Designing a nanobody against gamma-glutamylcyclotransferase

A tyrosine on one of the target's helices is the landmark of this site, with hydrophobic side chains and several acidic residues around it. The target is gamma-glutamylcyclotransferase from Gammaproteobacteria, and the binder is a nanobody. Nothing here comes from measurement: every structure and outcome is a prediction.

Target sequence: MTPNSAPRLALFAYGSLRERKVQRWLFGRAVPATPDSVQGACCRWVDDLDADLFRLTGQRGYPMLWLDANTPTCIDGERLRLSAAGLQRADAYEGDAYRREVVQLRSGHRAWVYVEARRARR

Starting binder: QVQLVESVGGLVQPGDSLRLSCAASGPTEGIRVIAWFRQVPGKEREFVSHILKNGLTNYADSVEGRFTISRDSAKRTVYLQMNTLAPEDTAAYYCAAGSRSGMFSFVPSGYSSWGQGTLVTVSS

This is the structural model for those sequences.
Amino acid sequence: MTPNSAPRLALFAYGSLRERKVQRWLFGRAVPATPDSVQGACCRWVDDLDADLFRLTGQRGYPMLWLDANTPTCIDGERLRLSAAGLQRADAYEGDAYRREVVQLRSGHRAWVYVEARRARR
Amino acid sequence: QVQLVESVGGLVQPGDSLRLSCAASGPTEGIRVIAWFRQVPGKEREFVSHILKNGLTNYADSVEGRFTISRDSAKRTVYLQMNTLAPEDTAAYYCAAGSRSGMFSFVPSGYSSWGQGTLVTVSS
Repeated sequence: MTPNSAPRLALFAYGSLRERKVQRWLFGRAVPATPDSVQGACCRWVDDLDADLFRLTGQRGYPMLWLDANTPTCIDGERLRLSAAGLQRADAYEGDAYRREVVQLRSGHRAWVYVEARRARR
Repeated sequence: QVQLVESVGGLVQPGDSLRLSCAASGPTEGIRVIAWFRQVPGKEREFVSHILKNGLTNYADSVEGRFTISRDSAKRTVYLQMNTLAPEDTAAYYCAAGSRSGMFSFVPSGYSSWGQGTLVTVSS
């Protein structure tokens, strides 16, 4: 059962959730997306040669982001508009290596971002 | 070694319902997710549904609203209730168990134990 239509924060995507192929596979459709960026963040690449990862995303790994107020670095991505069910699927897709935090994006919008679960915000 | 046994499938008409079961035996403590996949001959296995240890469930878009996955932990059994079956649902259905989270809970490579499969045919 889908809850009401109350306003909900967008999800800032910086990895494979940006890909329309992944969205159609995971959510059943491409979702509304708007370019944006998060300031004060670092990102690293995790190599992974899994064949299913490559088939799904075209990539040999995935990015992991953490927040660091001391860095001038910005990470580019997109704000995705997801339903409550869509956000639940995104949580399952990202798994326990990530957690969600709320950030203010450079546009001024507030959004969820998946960050490395074992890394504290600085 | 975890063993998974699916119930017998069947031949049904469009619009019918069918319930599959998957009984797990052996050392199940490491299982974090149980899933159903299906395969049409000549194609790769595709994700149908999974249920995580914490009870959360997810469905492929093509079956959402029609299929329901559930678990009876006392019987170590997972069920797939398939309603409003259509010819496009014809496939071999496989139960699988795994310990990986994230995207790997949606793809076959995240699953280390597999049932033998059961055929579901929806007549056209």

Numbering runs sequentially along each chain, not by an antibody scheme. At the start, the binder's CDR3 loop lays M103 and F106 against that tyrosine, target Y93, while binder S109 hydrogen-bonds to target D50 and D52. Each round makes one or more swaps in the parent, the best design so far, and is compared with it.

Round 1. Q: What does N58G do to the binder's predicted affinity for the target? A: Lowers it. Binder N58, in CDR2, only grazes target Q88, R89 and A92, yet with glycine there the complex cannot be modelled with confidence. Such light contact explains little, though glycine may loosen the loop. The parent stays.

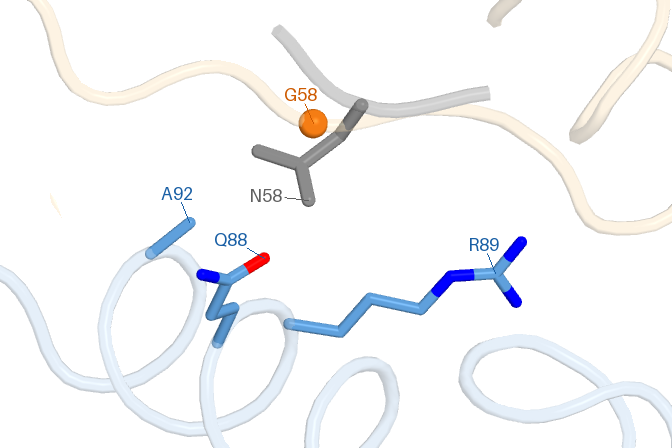
N58G beside target Q88, R89 and A92, with the old side chain in gray, the new one in orange and target residues in blue. Each close-up shows one of several predicted models, with close polar atoms joined by dashes; the text follows the consensus of the predictions, so the two can differ.

Round 2. Q: Which better describes the L56I variant: a stronger predicted binder than the parent, or a weaker one? A: Neither; it is expected to bind equivalently. Leucine and isoleucine both just brush target Q88 from CDR2, so moving the side chain's branch point seems to matter little. The swap is set aside.

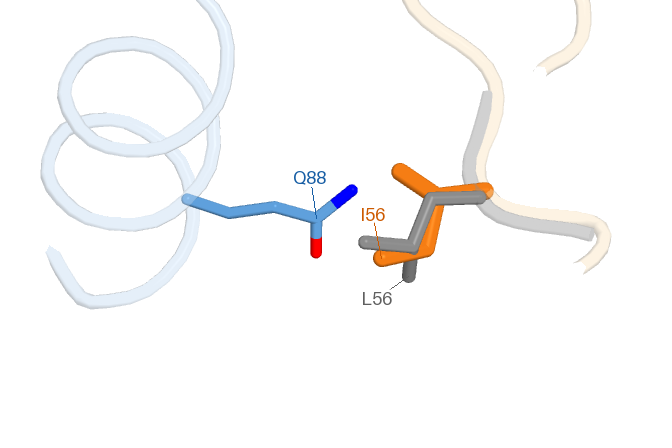
L56I next to target Q88.

Round 3. Q: Is the variant with V107P and P108D predicted to be a weaker or stronger partner? A: Much weaker, it appears. In the parent's CDR3, V107 rests on target D52 and P108 lies at its edge; the variant has no reliable docking position. Relocating a proline could reshape the loop, and the new aspartate could repel D52. Neither swap is kept.

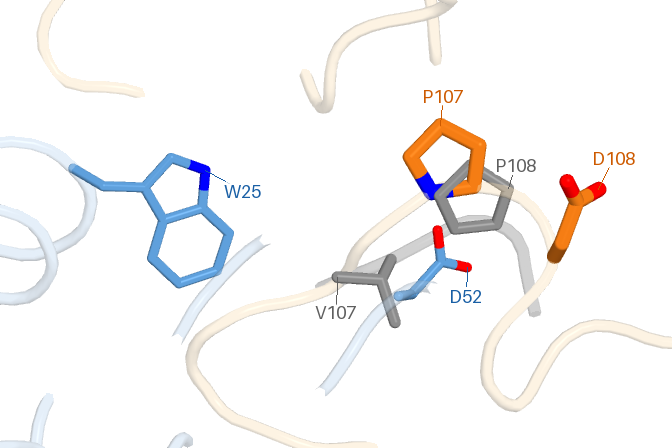
V107P and P108D near target W25 and D52, with the variant laid onto the earlier design's pose.

Round 4. Q: What do L56I and M103I together do to predicted affinity? A: Raise it. Binder position 56 still only skims target Q88. In CDR3, I103 keeps methionine's packing and backbone hydrogen bond with target Y93, but leans on target L56 instead of L53. Since L56I alone changes little, M103I is the likelier source of the gain, perhaps because a stiffer, branched side chain suits this hydrophobic spot. Both swaps enter the new parent.

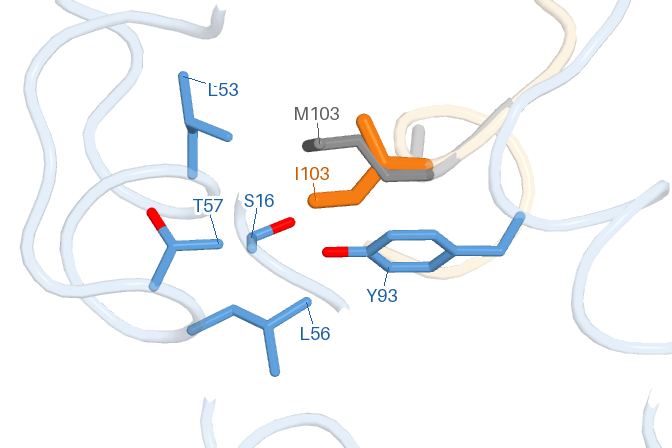
M103I among target S16, L53, L56, T57 and Y93.

Round 5. Q: With S101N and I103Y, is the design better described as a stronger predicted binder or a weaker one? A: A far weaker one. The parent's S101 hydrogen-bonds to the backbone of target D96, and its I103 sits against target L56 and Y93. The variant finds no convincing fit. A rigid ring at 103 may be awkward, or asparagine may disturb the loop; the two cannot be separated, and both are dropped.

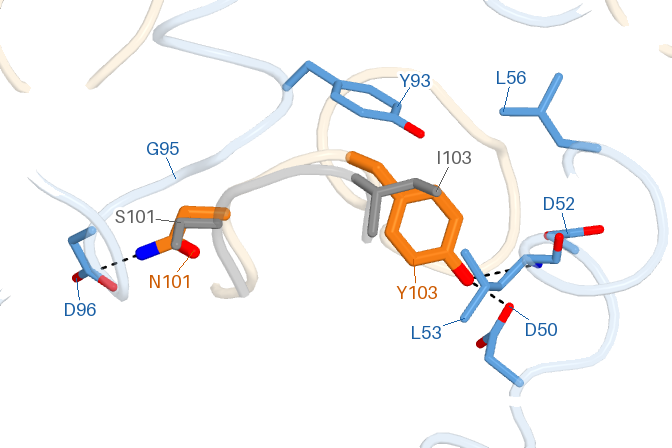
S101N and I103Y with target residues including L53, L56, Y93 and D96.

Round 6. Q: Do F106L and S109T make a weaker or stronger partner in the prediction? A: Much weaker, it appears. Binder F106 covers target W25, L26 and A92, while S109 hydrogen-bonds to target D50 and D52. After these CDR3 swaps, the binder's placement is uncertain. Leucine offers less surface than the ring, and threonine's extra methyl may crowd the hydrogen bonds, so either could be responsible. The parent stands.

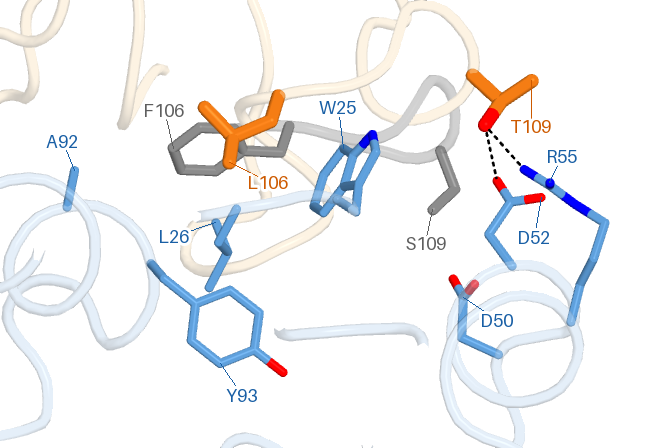
F106L and S109T with target W25, L26, D50, D52 and A92.

Round 7. Q: What does G102Q do to the binder's modelled affinity? A: Lowers it sharply. Binder G102 in CDR3 runs lightly along target A92, Y93, E94 and G95, and the glutamine variant cannot be placed reliably. There may be no room for a side chain so near the target, or the loop may need glycine's backbone freedom. Glycine stays.

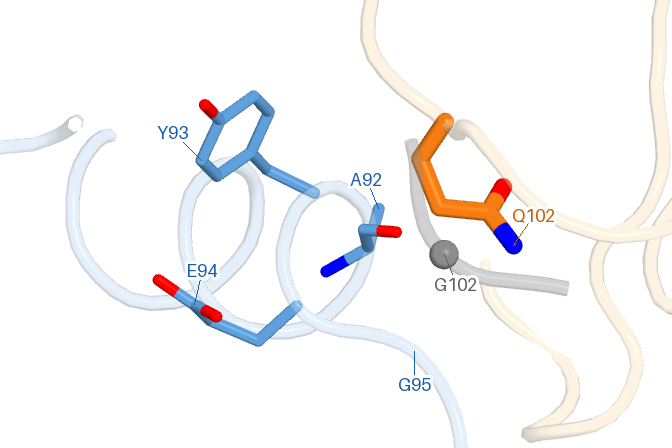
G102Q alongside target A92, Y93, E94 and G95.

Round 8. Q: Which better describes the variant with I56F and I103R: a stronger predicted binder than the parent, or a weaker one? A: Neither; the two come out about equal. Binder F56 loses isoleucine's faint touch on target Q88. Binder R103 keeps the packing and backbone bond with target Y93, trades target L56 for Y62, and forms a salt bridge with target E94. Elsewhere, binder F104 and V107 gain packing on target L53, and P108 on target D52, but binder S101 loses its bond to the target D96 backbone. Gains and losses may cancel, and neither swap is adopted.

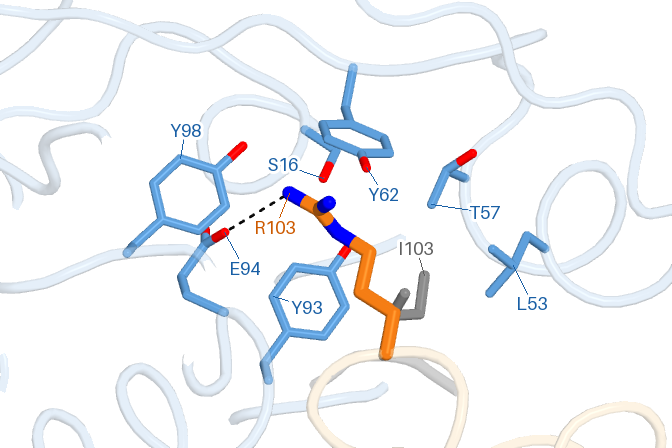
I103R among target residues including L53, Y62, Y93 and E94.

Round 9. Q: Is the variant with Y59R and S109Y expected to be a weaker or stronger partner? A: Far weaker, it appears. The parent's Y59, in CDR2, lightly meets target R89, and its S109 bonds to target D50 and D52. No dependable complex emerges for the variant. Arginine could repel R89, and tyrosine is probably too long to reproduce serine's bonds. Both swaps are discarded.

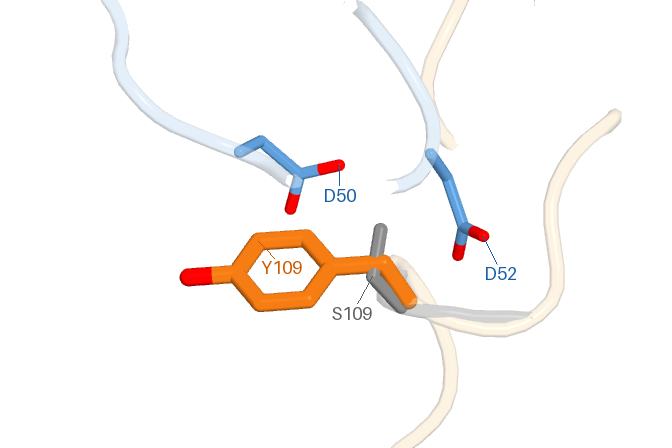
S109Y near target D50 and D52, with the variant laid onto the earlier design's pose.

Round 10. Q: What does P108Q do to predicted affinity? A: Lowers it greatly. Binder P108 has only a glancing contact with target D52, yet the glutamine variant lacks a trustworthy pose. Proline probably matters for shape, bracing CDR3 between V107 and S109, which would also fit round 3. The parent keeps its proline.

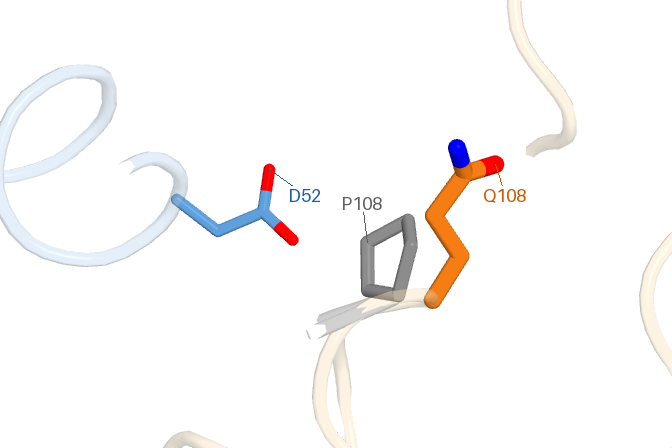
P108Q beside target D52.

Round 11. Q: Does S101G give a stronger predicted binder than the parent, or a weaker one? A: Neither; it is modelled to bind equivalently. Serine's contacts with target D96 give way to a light touch on target Y93, and the binder shifts. Binder L52 now packs on target A92, and binder I56 on target Q88 and R89. In exchange, binder D61 leaves target G28, binder E64 loses its salt bridge to target R89, and binder I103 loses its backbone bond to Y93. The new CDR2 packing may offset these losses. The parent is unchanged.

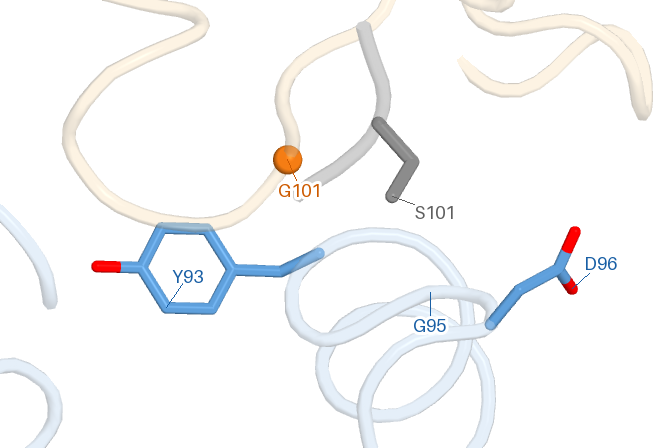
S101G near target Y93, G95 and D96.

Round 12. Q: With G102A and S109V, is the binder a weaker or stronger predicted partner? A: Much weaker, it appears. Alanine adds a methyl where binder G102 skirts target A92 through G95, and valine removes the hydroxyl that binder S109 offers target D50 and D52. The variant does not dock convincingly. Either change could account for that, and neither goes forward.

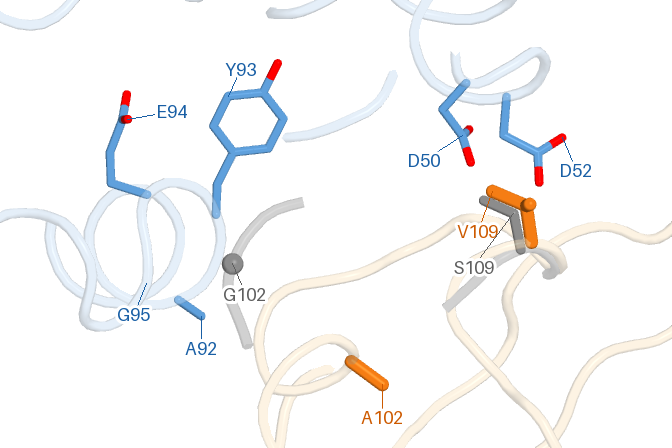
G102A and S109V by target D50, D52 and A92 through G95, with the variant laid onto the earlier design's pose.

Round 13. Q: What do Y59F and F106L do to the binder's computed affinity? A: Lower it steeply. Binder Y59, marginal against target R89, loses only its hydroxyl, while binder F106 gives up the ring lying on target W25, L26 and A92. The resulting pose is unreliable. Since round 6 shares F106L, the missing ring is the main suspect, though that swap is never tested alone. The parent remains.

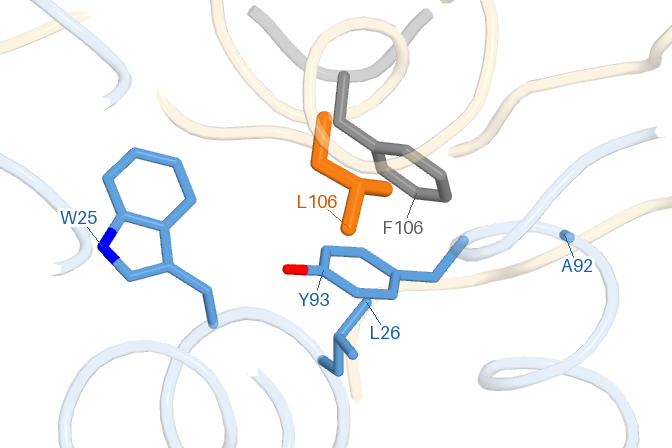
F106L with target W25, L26, A92 and Y93.

Round 14. Q: Which better describes the variant with G102R and S109G: a stronger predicted binder or a weaker one? A: A much weaker one. Arginine puts a long side chain where binder G102 passes target A92 through G95, and glycine strips binder position 109 of its hydroxyl for target D50 and D52. No clear binding position results. Both positions have featured in earlier large losses, so the blame cannot be divided. Neither swap is retained.

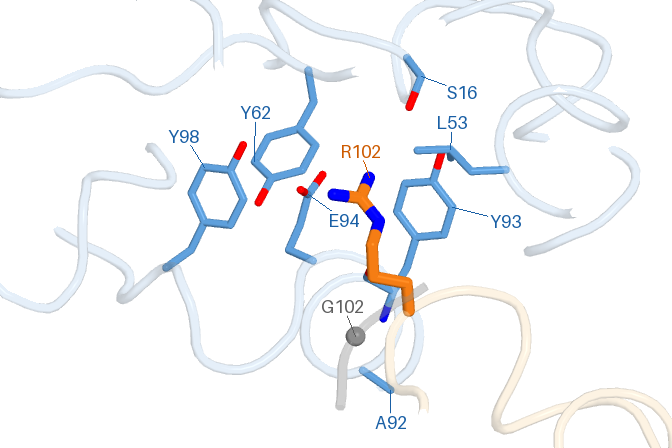
G102R among target residues including Y62, A92, Y93 and E94.

Round 15. Q: Is the variant with R32N and V33A predicted to be a weaker or stronger partner? A: Stronger, it appears. Neither CDR1 position holds a steady target contact in the parent or the variant, but the binder resettles. In CDR2, L52 and I56 gain packing on target A92, and K53 forms a salt bridge with target D96. In the framework, E44 lets go of target R55 and D61 of target G28. The effect seems indirect, perhaps because smaller CDR1 side chains let the neighbouring loops move. The pair is carried forward together.

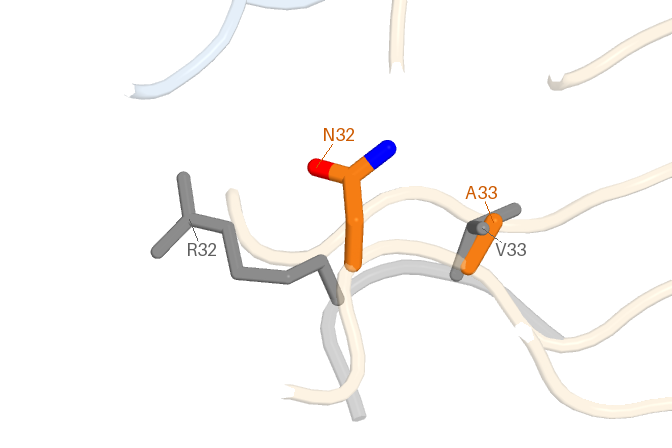
R32N and V33A, with the old binder laid onto the new pose and no target residue close enough to draw.

Round 16. Q: What does S112D do to predicted affinity? A: Nothing meaningful; it holds steady. Neither serine nor aspartate at this CDR3 position keeps contact with the target, which probably explains the tolerance. Binder E44 comes near the like-charged target D52 without evident cost. The swap is left out.

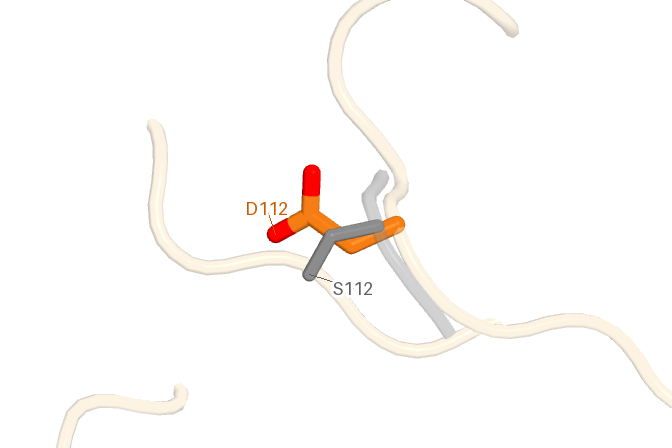
S112D, with no target residue close enough to draw.

Round 17. Q: Do F104R and V107I make a stronger predicted binder than the parent, or a weaker one? A: A weaker one. In CDR3, F104 packs on target D50, L53 and Y62; arginine keeps D50 and makes salt bridges to it and target D48, but leaves L53 and Y62. Binder I107 rests on target D52 as valine does. The pose shifts, restoring framework contacts with target G28, R55 and R89 while undoing CDR2's gains at target A92 and D96. Exposed salt bridges may not repay the lost packing, although V107I could contribute. The parent is retained.

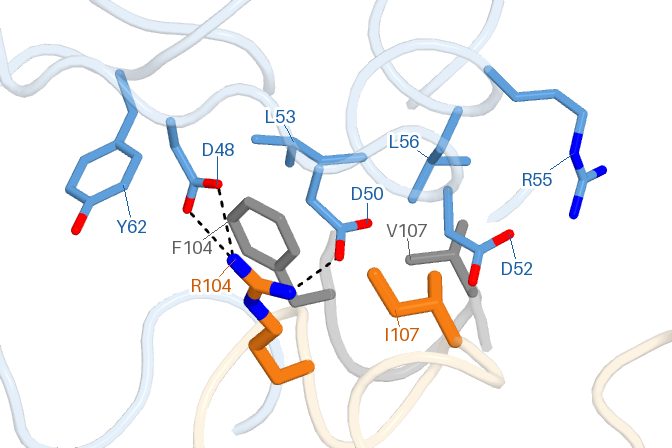
F104R and V107I with target residues including D48, D50, D52, L53 and Y62.

Round 18. Q: Is the L52I variant a weaker or stronger partner, as modelled? A: Stronger, it appears. Both side chains pack on target A92 from CDR2. With isoleucine, binder K53 also reaches A92 and binder I103 gains target S16, although binder E44 approaches the like-charged target D52. Branching nearer the backbone may seat the loops more snugly. This variant becomes the parent.

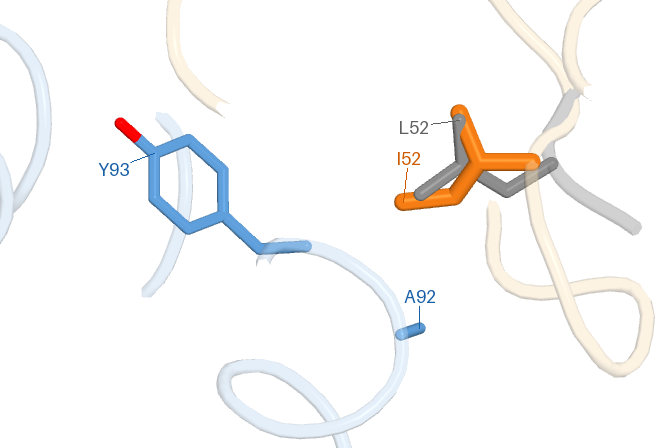
L52I beside target A92 and Y93.

The best design overall is that of round 18, carrying R32N, V33A, L52I, L56I and M103I. It is predicted to bind far better than the starting nanobody, and its interface is modelled with confidence.

Final binder: QVQLVESVGGLVQPGDSLRLSCAASGPTEGINAIAWFRQVPGKEREFVSHIIKNGITNYADSVEGRFTISRDSAKRTVYLQMNTLAPEDTAAYYCAAGSRSGIFSFVPSGYSSWGQGTLVTVSS

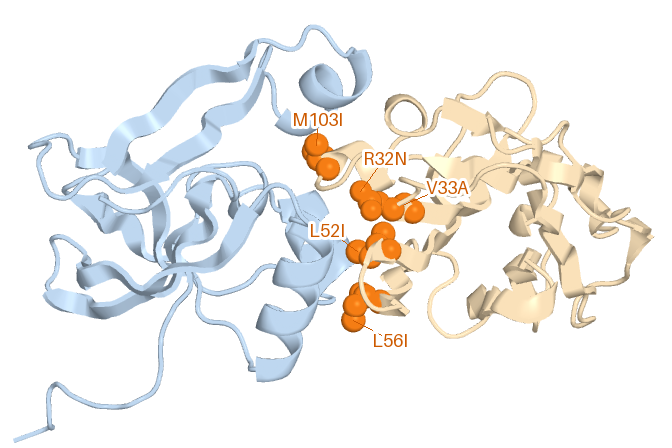
The whole final complex, with the target in pale blue, the binder in pale orange and side chains that differ from the start as orange spheres.

What does this target want from a binder? The predictions favor a CDR3 that hugs target Y93. Glycine at binder 102 bonds to it backbone to backbone in the final model, and isoleucine at 103 fills the space by target S16, V22 and L56; arginine at 103 is tolerated alongside I56F, without gain. Phenylalanines at binder 104 and 106 cover target L53 and Y62 on one side and W25 and L26 on the other. Binder V107 packs on target D52, P108 probably sets the loop's shape, and the small, polar S109 bonds to target D50 and D52.

In CDR2, the predictions favor isoleucine at 52 and a hydrophobic residue at 56 against target A92, lysine at 53 for target D96, and asparagine at 58, which ends up hydrogen-bonded to target R89. The smaller CDR1 pair, N32 and A33, seems to help from outside the interface.

The models argue against replacing binder G102, P108 or N58, where single swaps cost predicted affinity despite slight contacts. They also discourage changing binder F104, F106 or S109, though that evidence comes only from paired swaps. Acidic as the site is, no variant that adds an arginine is predicted to improve on its parent.